The target is an HPr family phosphocarrier protein from unclassified Oscillospiraceae.

Target sequence: MEMKIRLATVQDAAMFVTKMENIAGDADLKLGSRTVDAKSLIGVLQLGVGQETVLDIHSDQEGERMKDVLKAYIV

Starting antibody Fv, numbered sequentially along each chain: VH: QVQLQETGGGLVQPGGSMKISCVTSGFTDEFSLISWVRQSPGKGLEWVAEIGSAVISYTTYYAPSVKGRFTVSRDDSQNMVYLQMNNLRAEDTGIYYCAQSHLLKPAFDYWGQGTTVTVSS VL: DIVLTQTPLTLPVSPGQRATISCRASQSLLKAGDNYFNWYQQKPGQPPKLLVHAASTLASGVPARFSGSGSGTDFTLTIHPVEPEDFATYYCQQTFGKPYTFGGGTKLEIK

The predicted pose of the binder on its target:
């Protein structure tokens, strides 16, 4: 399941990673051709805070569960 | 175990300058942040400044009451954080704590014992 | 700046009773399910000590008689039963936005 998100600040990125840690299975954050592990704070910070990115949660069940949790970041 | 210890406080005249230090030990990881927090009888607890780790390019933030007068810096090779205080005023008087927080846990879970700064004629 | 208003300023209680301390924020501290809100205890001559972070999560080593609750703008620290070592001053704090700010404190006193 894919959704567009924006992590406006370093603090937003940090708290986003804590939510990704609660997902069963894999999740990726994408910007153009770049892909990082959404569960890695280093990876998420290197991708760039403030950018519109695509979050890919590999489990559709987990993706649907997380929509409400991630609502503040969805663009 | 994280431990923090402030040094360098004392008496200074209004308009003067002072540098205080925080020795850190037991740093847990690269996502830890150091803040200066001061306390006075009249104003309670006041966050003063923050310095981030290398992973966020040592980004600094200041409270409006000190911005332009205070500078926070760090030297990771010596486990030191500094607060340079210029153009000091009577309202800067208080106990200055260094405190550690974390990007993943925005709360101050480790504090030093504090050092007293007194700005008086 | 985000203003935190603590009530009461002074709270007299007897050991064994329940103490309830309130903190109200001038704006919501909730983002994406997270409350950027903490409680600290401070005894004379000591630095503050973290009791609760994220509104309701007890810090390591904090006894279960402490609990935090609330969300958004209204937060509560509850101590039940109050023990002799709990007489101290309690501060709320927000980390939602800079400058980070603290409440004015609530002094828990023996009745």
């Amino acid at each position: 399941m894919e959704m567009k998100i924006r992590l406006a600040t370093v603090q937003d990125a940090a708290m986003f990673v804590t939510k990704m840690e609660n997902i069963a299975g894999d999740a990726d954050l994408k910007l153009g051709s770049r892909t990082v592990d959404a569960k890695s704070l280093i990876g998420v910070l290197q991708l760039g805070v403030g950018q519109e990115t695509v979050l890919d949660i590999h489990s559709d069940q987990e993706g649907e569960r997380m929509k409400d949790v991630l609502k503040a970041y969805i663009v | 175990q994280v431990q923090l210890q402030e040094t360098g406080g004392g008496l200074v005249q209004p308009g003067g300058s002072m540098k205080i230090s925080c020795v850190t030990s037991g740093f847990t990881d690269e996502f830890s942040l150091i803040s200066w927090v001061r306390q006075s009888p009249g104003k309670g607890l006041e966050w003063v400044a923050e310095i981030g780790s290398a992973v966020i390019s040592y980004t600094t933030y200041y409270a409006p009451s000190v911005k332009g007068r205070f500078t926070v810096s760090r030297d990771d090779s010596q486990n030191m954080v500094y607060l340079q205080m210029n153009n000091l005023r009577a309202e800067d008087t208080g106990i200055y704590y260094c405190a550690q927080s974390h990007l993943l846990k925005p709360a101050f879970d480790y504090w030093g014992q504090g050092t007293t700064v007194t700005v008086s004629s | 700046d985000i203003v935190l208003t603590q009530t009461p300023l002074t709270l007299p209680v007897s050991p064994g009773q329940r103490a309830t301390i309130s903190c109200r924020a001038s704006q919501s501290l909730l983002k994406a399910g997270d409350n950027y809100f903490n409680w600290y205890q401070q005894k004379p001559g000591q630095p503050p000590k973290l009791l609760v972070h994220a509104a309701s999560t007890l810090a390591s080593g904090v006894p279960a008689r402490f609990s935090g609750s609330g969300s958004g703008t209204d937060f509560t620290l509850t101590i039940h039963p109050v023990e002799p070592e709990d007489f101290a001053t309690y501060y709320c704090q927000q980390t939602f936005g800079k400058p980070y700010t603290f409440g004015g404190g609530t002094k828990l006193e023996i009745k």

All structures and binding outcomes here are computer predictions, not measurements.

## Heavy Leu103 to Val

Heavy Leu103, in CDR-H3, rests against target Val10 and Leu41, and its backbone hydrogen-bonds to Gln11. What happens if it is shortened to Val?

Result: The mutant is predicted to bind worse than the starting design, which remains the current lead. Val touches target Val10 and Ala14 but loses Leu41 and the hydrogen bond. Leucine's extra reach probably helps seat the loop.

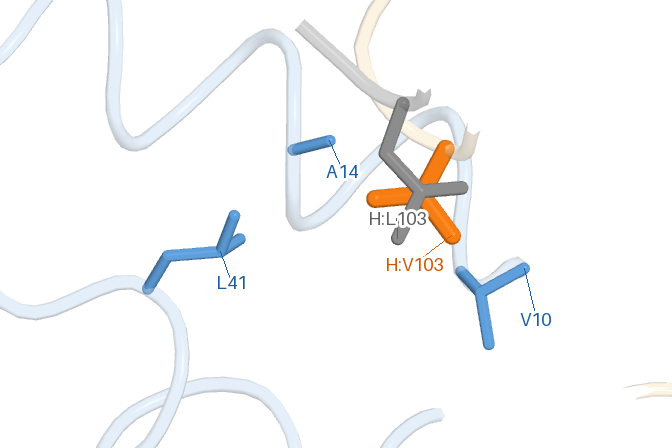
Heavy Leu103 to Val beside target Val10, Ala14 and Leu41, with the old side chain gray, the new one orange and target residues blue. Only one of the repeated predictions is pictured each time, with dashes for its possible hydrogen bonds; the text follows the consensus of the predictions, so the two can differ.

## Light Asp34 to Asn

Light Asp34, in CDR-L1, forms a salt bridge with target Lys19. Can Asn, similar in shape but neutral, take its place?

Result: The substitution is computed to be strongly unfavorable. Asn only grazes target Met15 and Lys19, suggesting that the negative charge is what matters here.

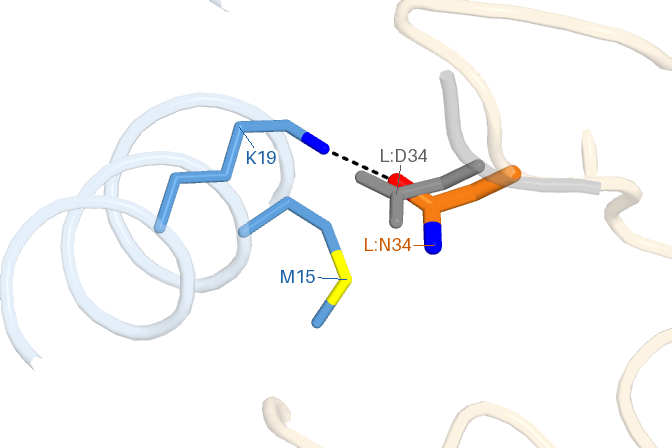
Light Asp34 to Asn, with target Met15 and Lys19.

## Light Tyr36 to Gln

Light Tyr36, also in CDR-L1, lies against target Gln11 and Met15. How does a smaller, polar Gln compare?

Result: This mutant is predicted to bind worse. The new Gln hardly reaches target Met15, and although heavy Glu50 gains a hydrogen bond to target Gln11, heavy Leu103 loses its own. The ring likely supplies packing that a flexible amide cannot.

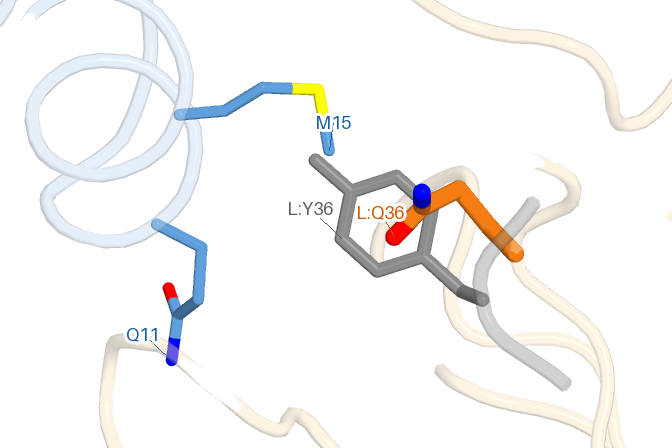
Light Tyr36 to Gln, with target Gln11 and Met15.

## Heavy 34 with light 30 and 33

Heavy Ile34 in CDR-H1 goes to Met, while in CDR-L1 light Leu30 goes to Glu and light Gly33 to Tyr. None of the old residues contacts the target consistently. What does changing them do?

Result: The combination is computed to be favorable and becomes the current lead. Light Tyr33 hydrogen-bonds to target Asp68 and leans on Asp68 and Val69, while the new Met and Glu make no lasting contact. The wider interface is a plausible reason, though no substitution here is tested alone.

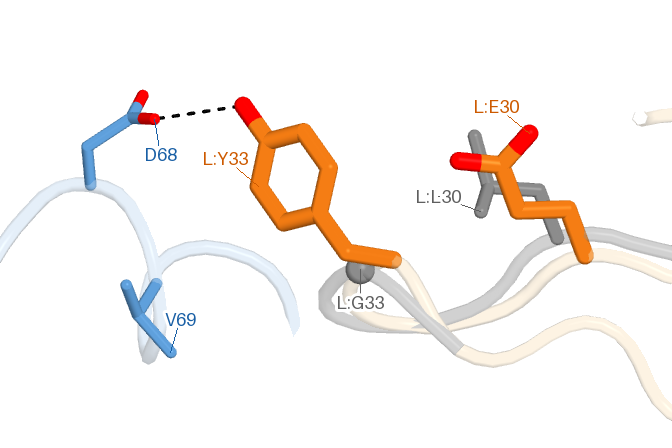
Light Gly33 to Tyr and light Leu30 to Glu, with target Asp68 and Val69.

## Heavy Pro106 to Glu

Heavy Pro106, in CDR-H3, sits against target Gln11. What if it becomes Glu, which can accept hydrogen bonds?

Result: The mutant is predicted to bind much worse than the current lead. Both the new Glu and the backbone of light Thr95 hydrogen-bond to target Gln11, but heavy Leu103 no longer does. Proline's rigidity may hold the loop in a shape worth more than the new bonds.

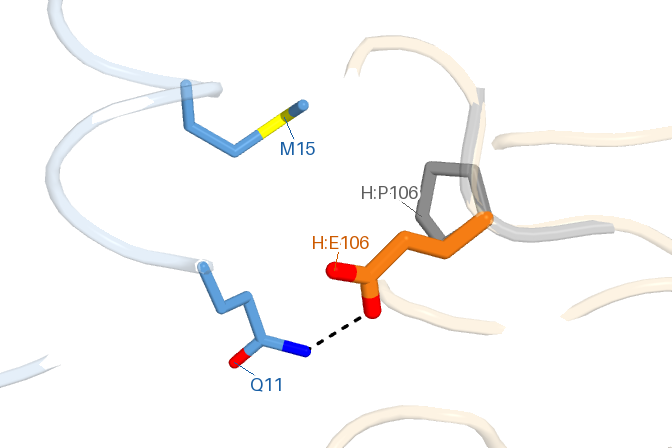
Heavy Pro106 to Glu, with target Gln11 and Met15.

## Heavy 103 and 104 with light 31

Heavy Leu103 contacts target Val10, Gln11 and Leu41, and heavy Leu104 covers Ala14, Thr18 and Leu41. Light Lys31, in CDR-L1, forms a salt bridge with target Asp12. What follows from changing them to Phe, Tyr and Asn, respectively?

Result: The set is computed to be highly unfavorable, and no reliable binding arrangement emerges. Crowding by the rings or loss of the salt bridge could contribute, but there are no dependable contacts to judge by.

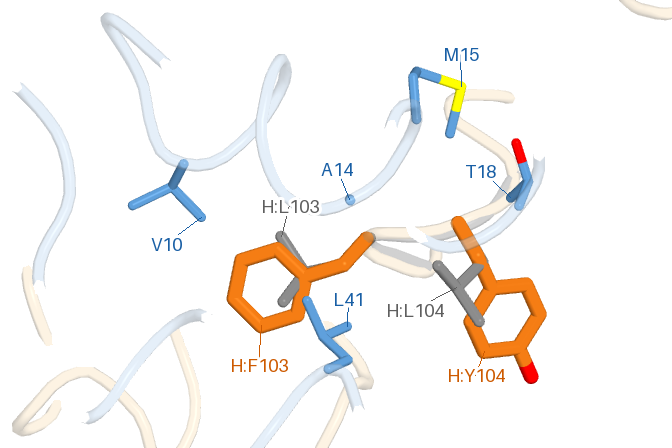
Heavy Leu103 to Phe and heavy Leu104 to Tyr, overlaid on the earlier design's pose, with target Val10, Ala14, Met15, Thr18 and Leu41.

## Light Tyr36 to Trp

Light Tyr36 spans target Gln11 and Met15. How does a larger aromatic, Trp, fare there?

Result: Binding is predicted to be far worse. Trp keeps target Met15 but not Gln11, which also loses its contacts with heavy Leu103 and Pro106 and bonds instead to the backbone of light Thr95. The bigger ring seems to disturb the fit around that glutamine.

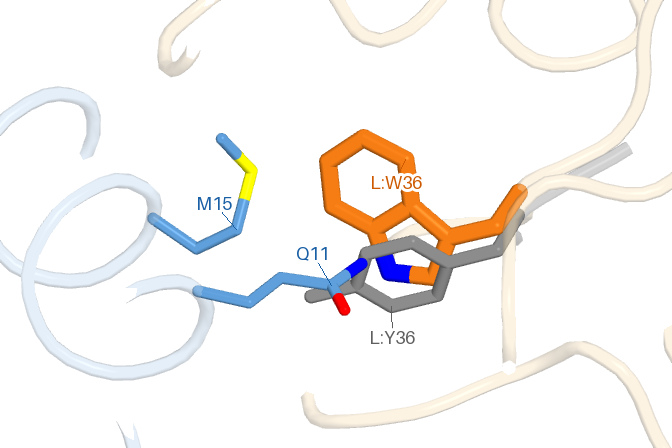
Light Tyr36 to Trp, with target Gln11 and Met15.

## Light Lys31 to Tyr

Light Lys31 pairs with the negative charge of target Asp12. What comes of exchanging it for an uncharged Tyr?

Result: Predicted to bind better, this mutant becomes the current lead. The ring lies against target Asp12, Ala72 and Tyr73, and the residue hydrogen-bonds to the Ala72 backbone. Neighboring light Tyr33 gains packing and a hydrogen bond with target Lys71, and heavy Pro106 reaches Met15. This broader fit apparently outweighs the salt bridge.

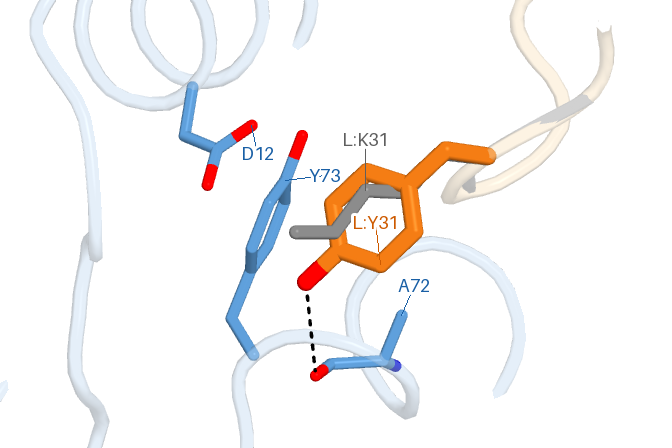
Light Lys31 to Tyr, with target Asp12, Ala72 and Tyr73.

## Heavy 31 and 55 with light 31

Heavy Phe31 in CDR-H1 covers target Leu41 and Ile42, heavy Val55 in CDR-H2 touches Ile42, and light Tyr31 engages Asp12, Ala72 and Tyr73. How do Leu, Tyr and Met, respectively, perform in their places?

Result: Together they are computed to be very unfavorable. Heavy Leu31 retains only target Leu41, while heavy Tyr55 still meets Ile42. Light Met31 keeps target Ala72 and Tyr73 but loses Asp12 and the hydrogen bond. Thinner contact on both chains may be responsible, though the effects cannot be separated.

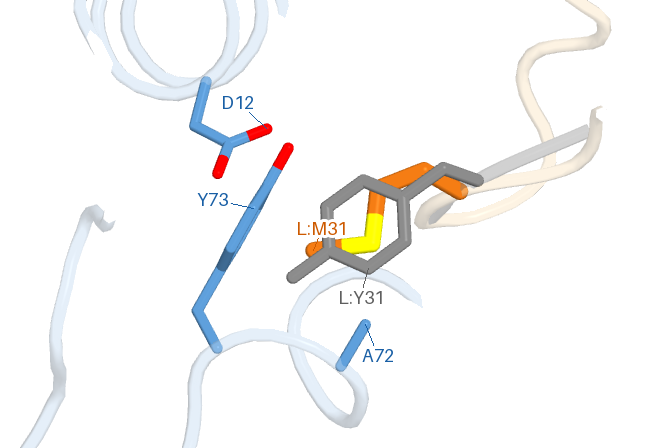
Light Tyr31 to Met, with target Asp12, Ala72 and Tyr73.

## Heavy 30 and 105 with light 36

Heavy Glu30 in CDR-H1 goes to Asp, heavy Lys105 in CDR-H3 to Arg, and light Tyr36 to Leu. The old heavy residues just brush target Ile42 and Met15, respectively, while the tyrosine rests on Gln11 and Met15. What is the combined effect?

Result: The mutant is predicted to bind much worse. Neither new heavy residue holds a contact, light Leu36 only skims its partners, and heavy Leu103 loses its bond to target Gln11. Removing the ring is a likely cause, given the other substitutions at light 36, but is not isolated here.

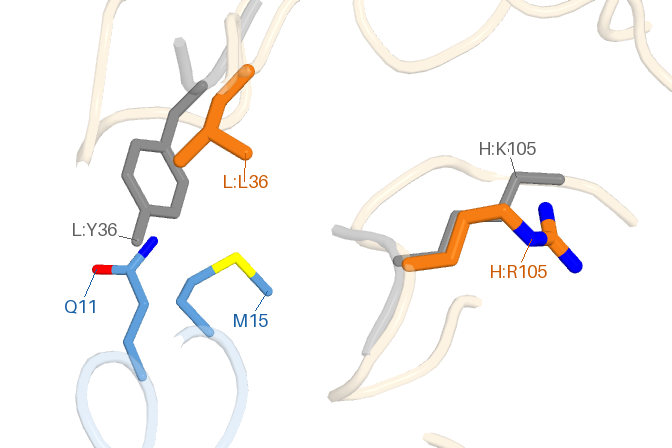
Light Tyr36 to Leu and heavy Lys105 to Arg, with target Gln11 and Met15.

## Light Tyr36 to Arg

Can a long, positively charged Arg stand in for light Tyr36 against target Gln11 and Met15?

Result: The substitution is computed to be strongly unfavorable, and the complex cannot be placed with confidence. No contacts are available to explain this, but taken together the mutants suggest a site fitted to tyrosine's size and shape.

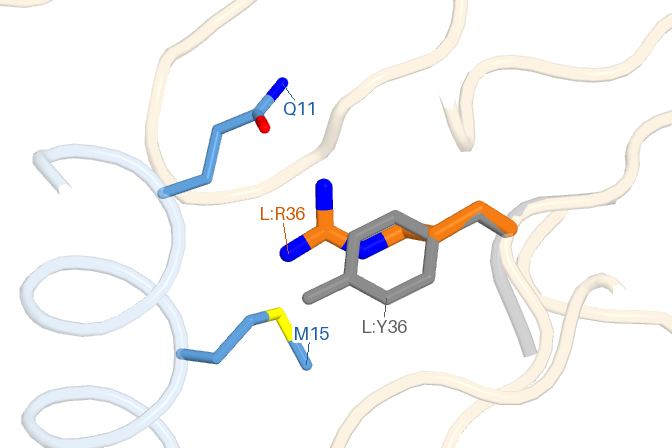
Light Tyr36 to Arg, with target Gln11 and Met15.

## Light Tyr31 to Gln

Light Tyr31 lies across target Asp12, Ala72 and Tyr73 and bonds to the Ala72 backbone. What does Gln offer in its place?

Result: The prediction is for far worse binding. Gln hydrogen-bonds to target Asp12 but gives up the other contacts, and light Tyr33 lets go of target Lys71. As with the original Lys, a polar link to Asp12 seems worth less than the ring's wider coverage.

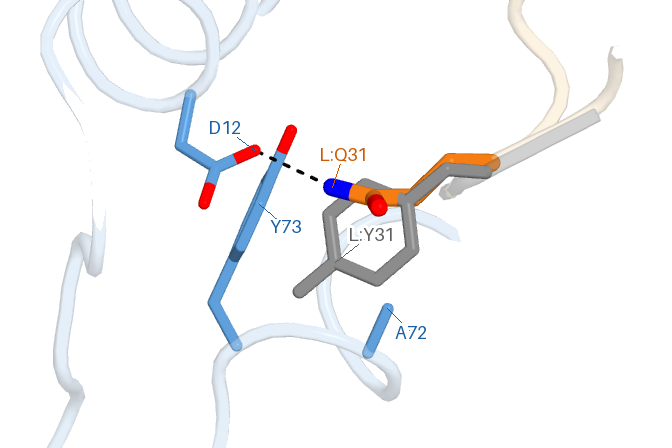
Light Tyr31 to Gln, with target Asp12, Ala72 and Tyr73.

## Heavy Leu104 to Lys

Heavy Leu104, in CDR-H3, packs against target Ala14, Thr18 and Leu41. What happens when a charged Lys replaces it?

Result: The change is computed to be favorable, giving a new current lead. Lys loses target Ala14, keeps Thr18 and Leu41, and forms a salt bridge with Glu21. Its hydrocarbon stem probably does much of leucine's job while its tip reaches the acid.

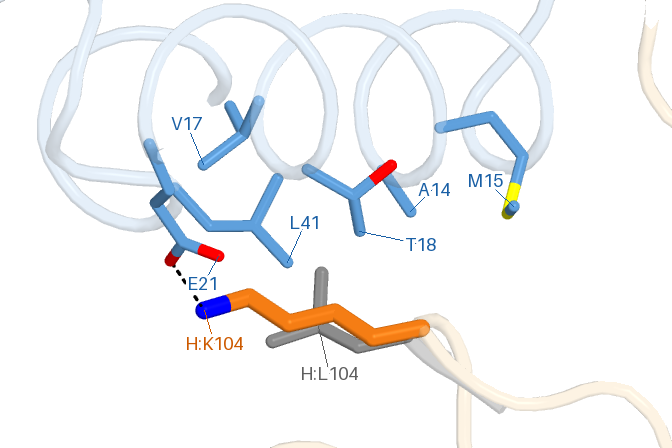
Heavy Leu104 to Lys, with target Ala14, Met15, Val17, Thr18, Glu21 and Leu41.

## Light Ala32 to Arg

Light Ala32, in CDR-L1, touches target Tyr73 and hydrogen-bonds to Lys19 through its backbone. How does the much longer Arg compare?

Result: This mutant is predicted to bind far worse. Arg forms a salt bridge with target Asp12, bonds to the Ala72 backbone and packs against both residues and Tyr73. However, the bond to Lys19 disappears, and light Tyr31 loses its packing on target Ala72 and Tyr73. Arg appears to displace a better-suited neighbor.

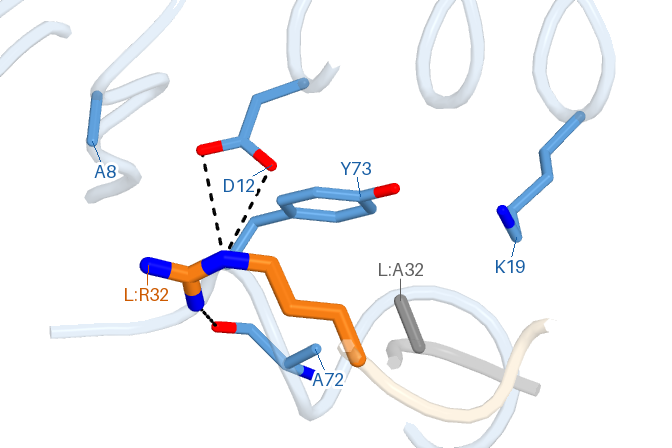
Light Ala32 to Arg, with target Ala8, Asp12, Lys19, Ala72 and Tyr73.

## Heavy 103 and 106 with light 34

Heavy Leu103 contacts target Val10, Gln11 and Leu41, and heavy Pro106 meets Gln11. Light Asp34 touches target Met15 and pairs with Lys19. What do Val, Ile and Phe, respectively, make of these sites?

Result: The combination is computed to be highly unfavorable and is not kept. Heavy Val103 touches only target Ala14, heavy Ile106 stays against Gln11, and light Phe34 keeps Met15 without the salt bridge. Each position also suffers when changed alone, so several losses may add up.

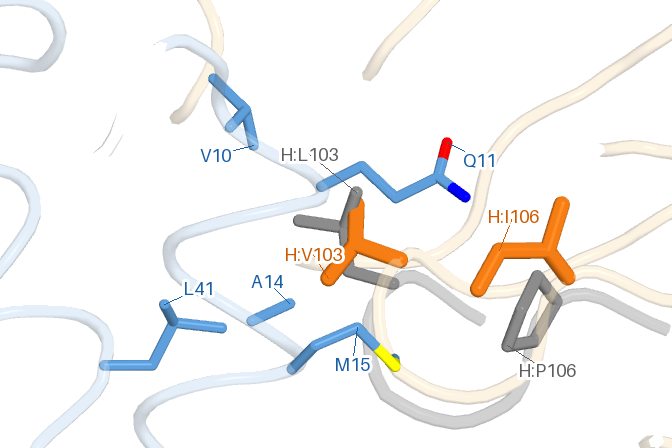
Heavy Leu103 to Val and heavy Pro106 to Ile, with target Val10, Gln11, Ala14, Met15 and Leu41.

## What the target wants

The best design overall carries heavy Ile34 to Met and Leu104 to Lys, with light Leu30 to Glu, Lys31 to Tyr and Gly33 to Tyr. It is predicted to bind far better than the start, with a confidently modelled interface.

Final sequence: VH: QVQLQETGGGLVQPGGSMKISCVTSGFTDEFSLMSWVRQSPGKGLEWVAEIGSAVISYTTYYAPSVKGRFTVSRDDSQNMVYLQMNNLRAEDTGIYYCAQSHLKKPAFDYWGQGTTVTVSS VL: DIVLTQTPLTLPVSPGQRATISCRASQSLEYAYDNYFNWYQQKPGQPPKLLVHAASTLASGVPARFSGSGSGTDFTLTIHPVEPEDFATYYCQQTFGKPYTFGGGTKLEIK

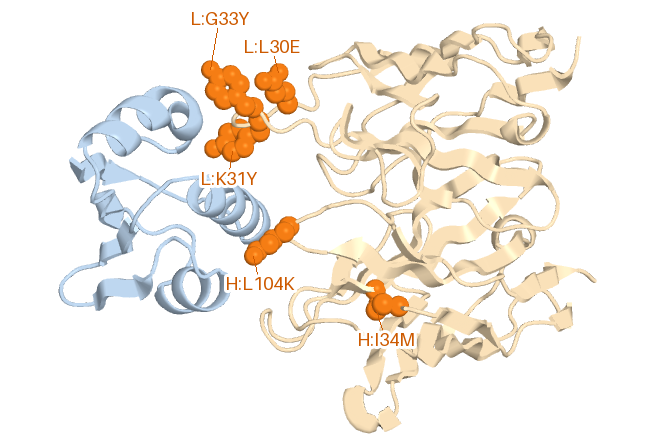
The whole final complex, with the target pale blue, the binder pale orange and side chains that differ from the start as orange spheres.

On the heavy chain, the predictions favor hydrophobic cover for the target's helical Val10, Leu41 and Ile42, supplied by Phe31, Ile56 and Leu103. They also favor Pro at heavy 106 beside target Gln11, and Lys at heavy 104, combining packing with a positive charge for target Glu21.

On the light chain, they favor Asp at 34 for target Lys19, Tyr at 36 against target Gln11 and Met15, and Tyr at 31 across target Asp12, Ala72 and Tyr73. A small Ala at light 32 appears to leave that ring room. Light Tyr33 extends the interface to target Asp68, Val69 and Lys71, though its separate contribution is untested.

The predictions argue against neutralizing light Asp34, replacing light Tyr31 or Tyr36, putting Arg at light 32, or disturbing the backbone bond from heavy Leu103 to target Gln11. A new polar contact is computed to help where most of the existing fit survives, and tends not to repay the loss of established contacts.